Student: Which surface of the target, a DUF2110 family protein from the TACK group, does this nanobody cover?

Tutor: A patch of strands and the loops adjoining them. The structures are models, so every effect on binding is a prediction too.

Student: Here are the starting sequences, each numbered sequentially rather than by an antibody scheme.

Target: MDDKLTDQEVRIIVSKCVRKDAAVLDEISEREKVILYADSLDDLRNLLSSSGVKIISEHPLVKGIVVSGEREKILRLILNDIVKEFDLVRSVRGVEHGGGERSC

Nanobody: QVQLQESGGGLVQAGGSLRLSCAGSGRGLNILAMAWFRQAPGKEREFVSSINLRNGGTVYRDSVKGRFTIARDNAANAVYLQMNSLKPEDTAVYYCAAEAYSDSEQYWGQGTQVTVSS

Predicted starting complex, target first:
Amino acid sequence: MDDKLTDQEVRIIVSKCVRKDAAVLDEISEREKVILYADSLDDLRNLLSSSGVKIISEHPLVKGIVVSGEREKILRLILNDIVKEFDLVRSVRGVEHGGGERSC
Amino acid sequence: QVQLQESGGGLVQAGGSLRLSCAGSGRGLNILAMAWFRQAPGKEREFVSSINLRNGGTVYRDSVKGRFTIARDNAANAVYLQMNSLKPEDTAVYYCAAEAYSDSEQYWGQGTQVTVSS
């Protein structure tokens, strides 16, 4: 757990989250889908092919790929220079009053 | 199964403006992104602009930057394209497209004609 991320790695991951909120680190899990963004969809696809995460969908319009997988694998992907930004992807079903749709 | 409906096309003089609208409907409203493409006669369909409906991020084709604006409409799963300073080379059929983040398919509207006269 603490062995996996240095202070610098935490800063890198938070900087790639759109909202730059360190709480995102606790929310990355196998139960959550993550969209990874890159400058090149081809490069991102190649990175993901050997990563051990599941590709859920590819999105050329935003140069992003939605994935799910083990937390450690997702964090390692986010640290890779090919991944420029990421966001947590949640169902857009019914927002309760005061309910929190979470985004990075 | 997302269905898209474009509107707002027409004939306009060079230098003029038009606003195109696209509304999405259907079950499973998990749309990640919406976009505009265009196709002139005898040419390949080309990307114009996109918006990420989750984070608001936009992308524009270089030739329309500063002239066109894509934005989310008030209704869920709807966008508009504000087209200013129109040029004859903007003449095309404009198509709305969408991507849902639960699959890799793109969904397409029927298109709306934009004609810019000199």

Every change is in the nanobody, and each variant is compared with the parent, the best design so far. How does binding shift, if at all, with Ser50Leu and Glu99Gln?

Tutor: It is predicted to shift downward. In the parent, Ser50 in CDR2 and Glu99 in CDR3 both hydrogen-bond to the backbone of target Leu61, and Glu99 also bonds to target His59. Leucine has no hydroxyl and glutamine no charge, so either could matter. The variant has no reliable placement on the target.

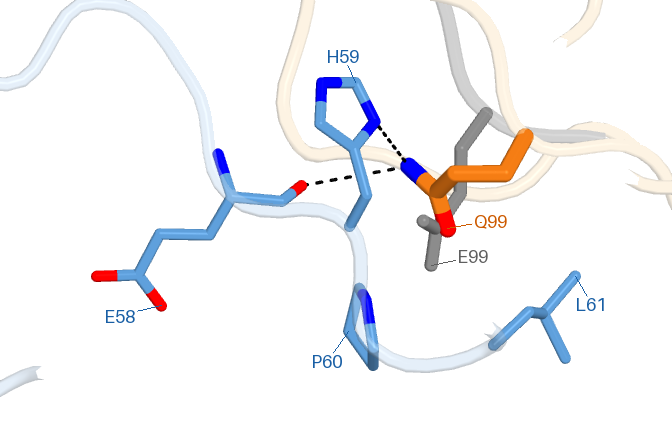
Glu99Gln near target His59 and Leu61, with the old side chain gray, the new one orange and target residues blue. Throughout, dashed lines are the polar contacts of just the one model drawn; only those that persist from model to model count as bonds in the text.

Student: Does Tyr101Phe gain or lose affinity?

Tutor: Neither; predicted affinity is about conserved. Both versions of this CDR3 residue rest against target Val89 and hydrogen-bond through their backbone to target Ser57, so the tyrosine hydroxyl seems dispensable. The parent stays.

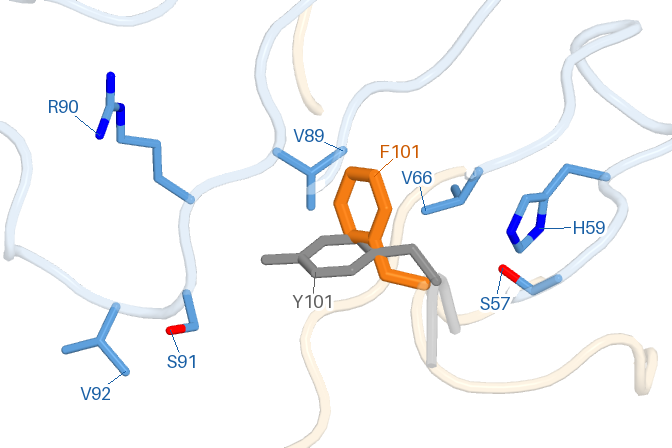
Tyr101Phe beside target Ser57 and Val89.

Student: Is Tyr101Arg with Ser104Tyr neutral for binding?

Tutor: No, it's predicted to be detrimental, and the docking becomes uncertain. Arginine brings charge where a ring lay against target Val89. Tyrosine adds bulk where Ser104, also in CDR3, bonded to the backbone of target Glu58. Either might be a poor fit.

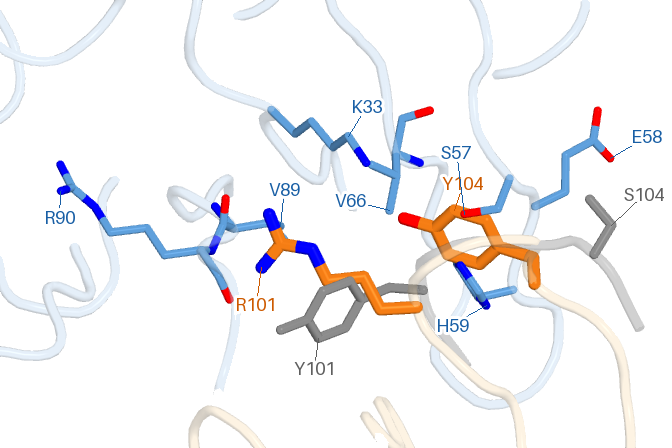
Tyr101Arg and Ser104Tyr, overlaid on the parent's pose, near target Ser57, Glu58 and Val89.

Student: Would you keep or drop Leu32Tyr with Glu99Pro?

Tutor: Drop it; predicted binding suffers. Leu32 in CDR1 sits against target Ile35 and His59, where tyrosine would need more room. Proline cannot make Glu99's side-chain hydrogen bonds and constrains the backbone. With no dependable model of the complex, these remain possibilities.

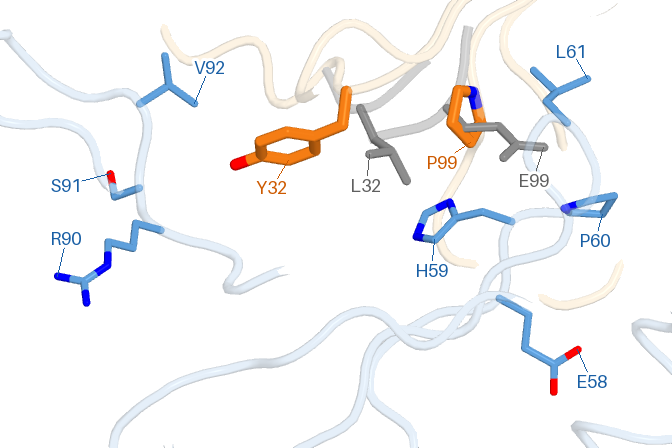
Leu32Tyr and Glu99Pro, overlaid on the parent's pose, near target His59 and Leu61.

Student: Is binding preserved with Leu32Trp and Ala33Ser?

Tutor: No, it's predicted to fall, with no clear binding arrangement. Tryptophan may crowd the spot beside target Ile35 and His59, while serine adds polarity where Ala33, also in CDR1, touches the hydrophobic target Leu61.

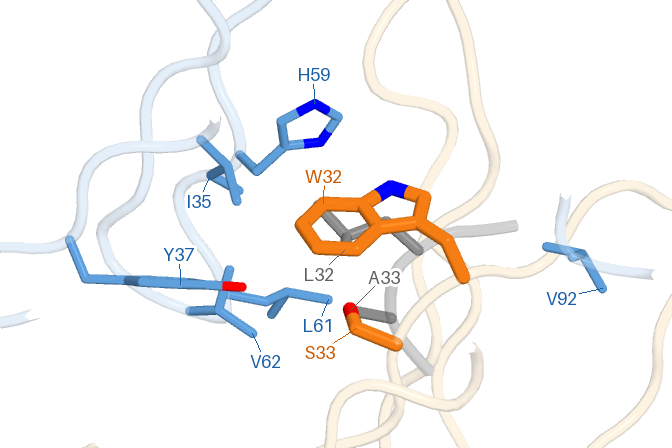
Leu32Trp and Ala33Ser near target Ile35, His59 and Leu61.

Student: How does binding shift with Ala35Ser alone?

Tutor: Downward, in the prediction. Ala35 in CDR1 joins Ala33 and framework Phe37 around target Leu61. One added hydroxyl leaves the placement unreliable, which suggests that this pocket prefers a nonpolar lining.

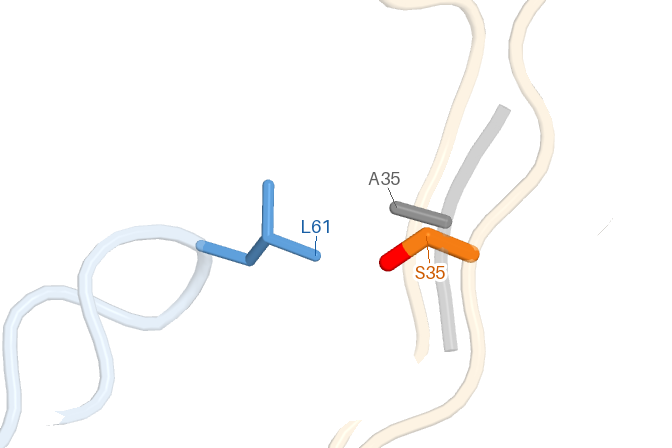
Ala35Ser beside target Leu61.

Student: Does Asn52Met with Glu99Leu gain or lose affinity?

Tutor: It loses predicted affinity. Asn52 in CDR2 hydrogen-bonds to target Tyr37 and touches target Val62, while Glu99 bonds to the target's His59 and Leu61. Neither hydrophobic replacement can reproduce those bonds, a plausible reason why no convincing complex emerges.

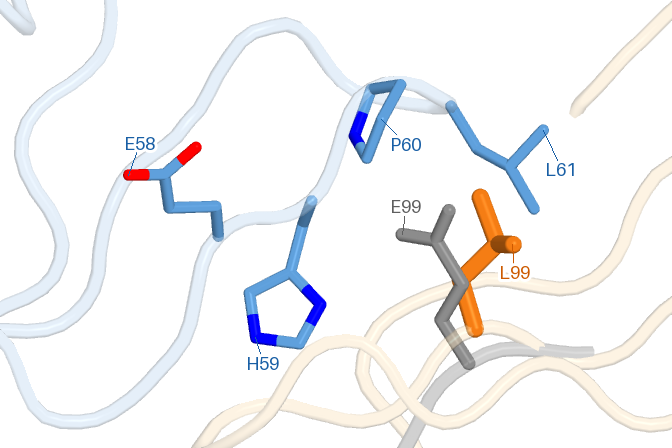
Glu99Leu, overlaid on the parent's pose, near target His59 and Leu61.

Student: Is Ser50Lys with Asp103Thr neutral?

Tutor: No, the models find it detrimental and cannot place it reliably. Asp103 in CDR3 only grazes target Ser57 and His59. I suspect the lysine more, since it puts a long, charged chain where a small serine bonded to target Leu61's backbone, but the pair doesn't separate them.

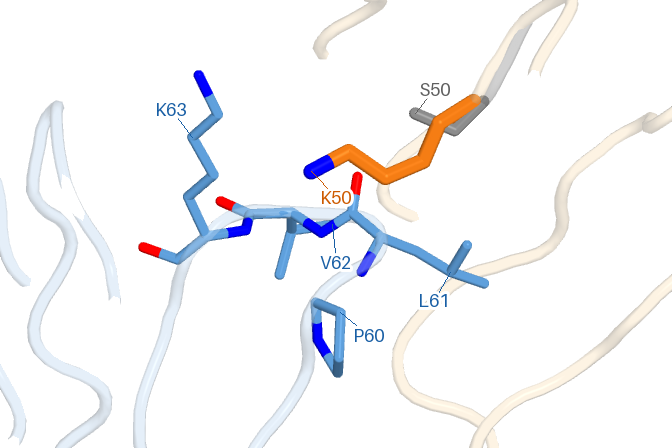
Ser50Lys, overlaid on the parent's pose, near target Leu61 and Val62.

Student: Would you keep Leu32Tyr with Ser50Gln?

Tutor: Drop it; binding is expected to suffer, and its position is uncertain. Glutamine can hydrogen-bond, but may be too long to reach target Leu61's backbone as serine does. Tyrosine could also disturb the fit against target Ile35 and His59.

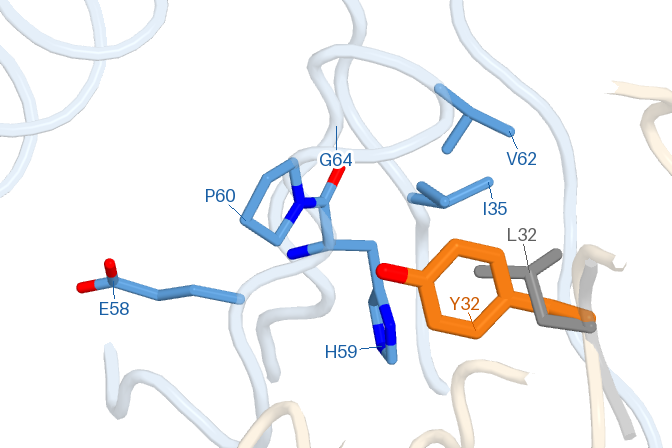
Leu32Tyr, overlaid on the parent's pose, near target Ile35 and His59.

Student: Is binding preserved with Glu99Tyr and Asp103Glu?

Tutor: No, modelled binding is reduced, with no trustworthy docking. Asp103Glu merely lengthens an acid at the interface's edge. The likelier culprit is tyrosine, whose ring is unlikely to reproduce Glu99's bonds to target His59 and Leu61.

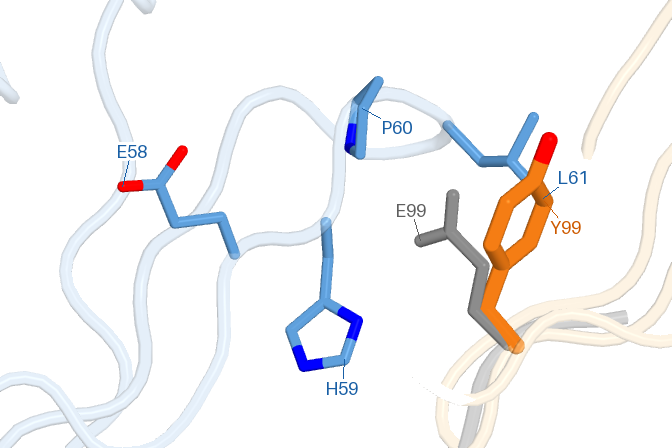
Glu99Tyr, overlaid on the parent's pose, near target His59 and Leu61.

Student: How does binding shift with Ser102Thr and Asp103Asn?

Tutor: It hardly shifts in the prediction, so the parent stays. Ser102 in CDR3 brushes target Ser57, and threonine has no consistent contact. Asn103 skims target Ser57 and His59 as aspartate did, suggesting that the charge matters little. Nanobody Asn55 also picks up target Val18, without evident benefit.

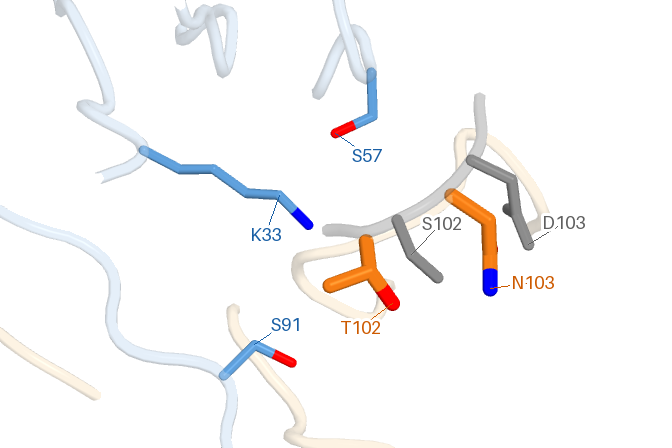
Ser102Thr and Asp103Asn near target Lys33, Ser57 and Ser91.

Student: Does Ser102Phe gain or lose affinity?

Tutor: It gains predicted affinity and becomes the parent. Where serine only brushed target Ser57, phenylalanine nestles among the target's Lys33, Ile56, Val66, Val89 and Ser91, and its backbone hydrogen-bonds to Ser57. The ring probably fills a largely hydrophobic patch that serine and threonine are too small to cover.

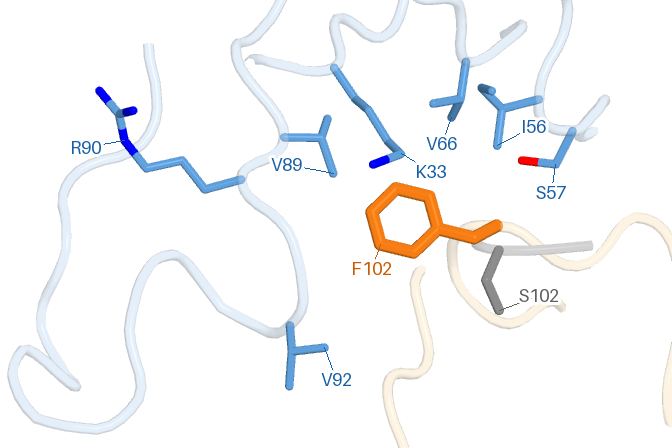
Ser102Phe among target Lys33, Ile56, Val66 and Val89.

Student: Is Leu32Trp neutral on this parent?

Tutor: No, it's predicted to be strongly detrimental. Leu32 here lies against target His59, and tryptophan alone is enough to leave the docking unresolved. Limited room would explain this and fit the earlier tyrosine and tryptophan variants.

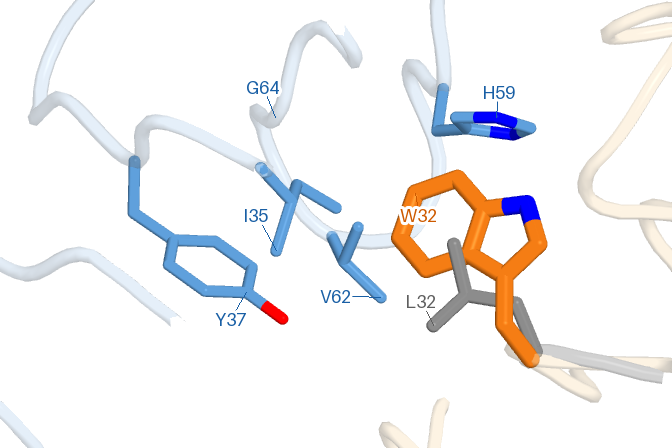
Leu32Trp, overlaid on the parent's pose, near target Ile35, His59 and Val62.

Student: Would you keep Ala100Arg with Ser104Asn?

Tutor: Keep it as the new parent; predicted binding improves. Asn104 retains serine's hydrogen bond to the backbone of target Glu58 and adds contact with target Ser57. Arg100 in CDR3, like alanine, scarcely reaches target His59. The added contact may help, but neither change is isolated.

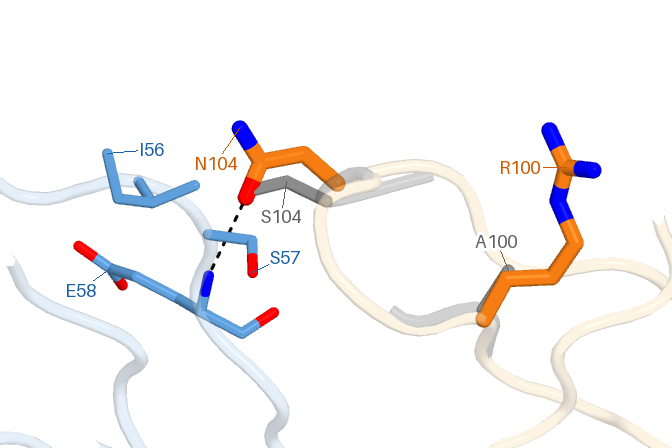
Ala100Arg and Ser104Asn near target Ile56, Ser57 and Glu58.

Student: Is binding preserved with Tyr101Ile and Asp103Glu?

Tutor: Preserved and improved in the prediction, so both are carried forward. Isoleucine meets target Val89 as tyrosine did, a natural hydrophobic pairing. Glu103, like aspartate, only skims target Ser57, Glu58 and His59, and nanobody Arg54 loses some packing against target Asp87. These contacts don't explain the gain.

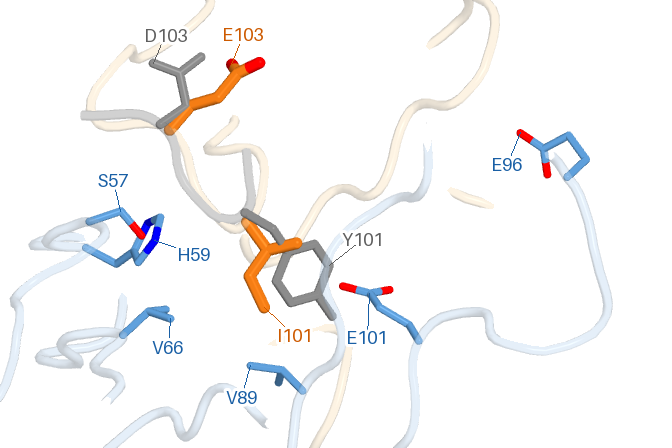
Tyr101Ile and Asp103Glu near target Ser57, His59 and Val89.

Student: How does binding shift with Ser50Trp and Asn55Lys?

Tutor: Sharply downward in the prediction, with no credible placement. Tryptophan probably cannot fit where Ser50 bonds to target Leu61's backbone. Asn55 in CDR2 hydrogen-bonds to target Glu85 in this parent. Lysine might suit that acid, but any effect of its own is hidden in the pair.

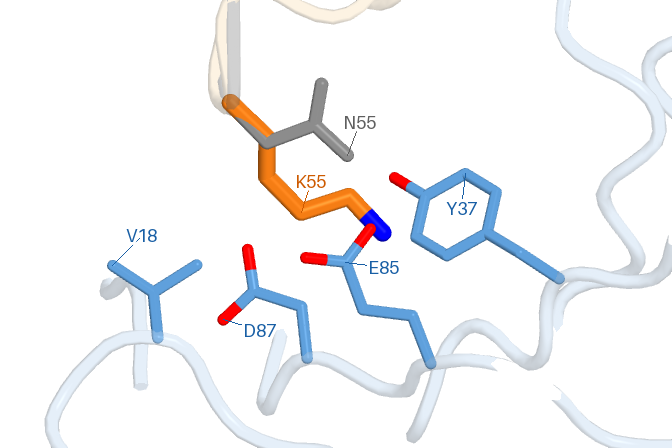
Asn55Lys, overlaid on the parent's pose, near target Glu85 and Asp87.

Student: Does Asn52Met with Glu103Tyr gain or lose affinity?

Tutor: It loses a great deal of predicted affinity, and the docking is unclear. Methionine might still touch target Val62, but gives up Asn52's hydrogen bond to target Tyr37. Tyrosine adds bulk at the margin near target Ser57 to His59. Both Asn52Met variants fare worse, though each carries a second change.

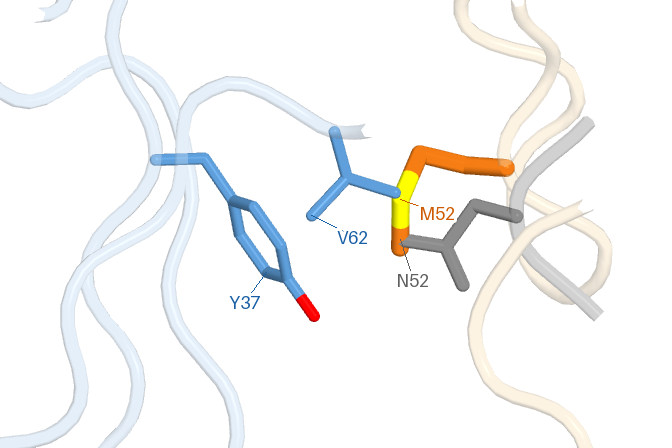
Asn52Met beside target Tyr37 and Val62.

Student: Which design comes out best overall?

Tutor: The one with Ala100Arg, Tyr101Ile, Ser102Phe, Asp103Glu and Ser104Asn, all in CDR3. Its predicted binding is far better than the start's, though the modelled interface is only moderately certain.

Its sequence is: QVQLQESGGGLVQAGGSLRLSCAGSGRGLNILAMAWFRQAPGKEREFVSSINLRNGGTVYRDSVKGRFTIARDNAANAVYLQMNSLKPEDTAVYYCAAERIFENEQYWGQGTQVTVSS

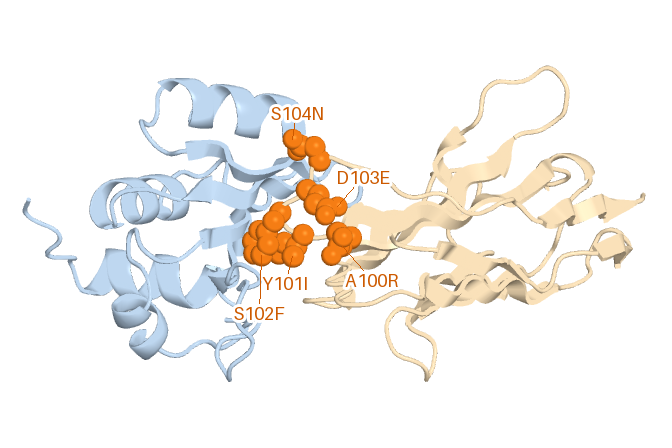
The final complex, with the target pale blue, the nanobody pale orange and side chains that differ from the start as orange spheres.

Student: So what does this target want from a binder?

Tutor: The predictions favor a snug pocket for target Leu61, lined by nanobody Ala33, Ala35 and Phe37, with Ser50 and Glu99 bonding to that leucine's backbone and Glu99 also to target His59. They favor a modest hydrophobic residue, leucine, at nanobody position 32. CDR2 supplies polar partners: Asn52 for target Tyr37, Asn55 for target Glu85, and Arg54 for a salt bridge with target Asp87.

In CDR3, they favor phenylalanine at 102 over the target's Ile56, Val66 and Val89, the one gain traced to a single change. A hydrophobic side chain suits 101, and a small polar one at 104 can bond to target Glu58's backbone. Positions 100 and 103 make little contact.

They argue against bulk at nanobody position 32 and a hydroxyl at 35. Replacing Ser50, Asn52 or Glu99 also looks best avoided, though that evidence comes only from paired changes.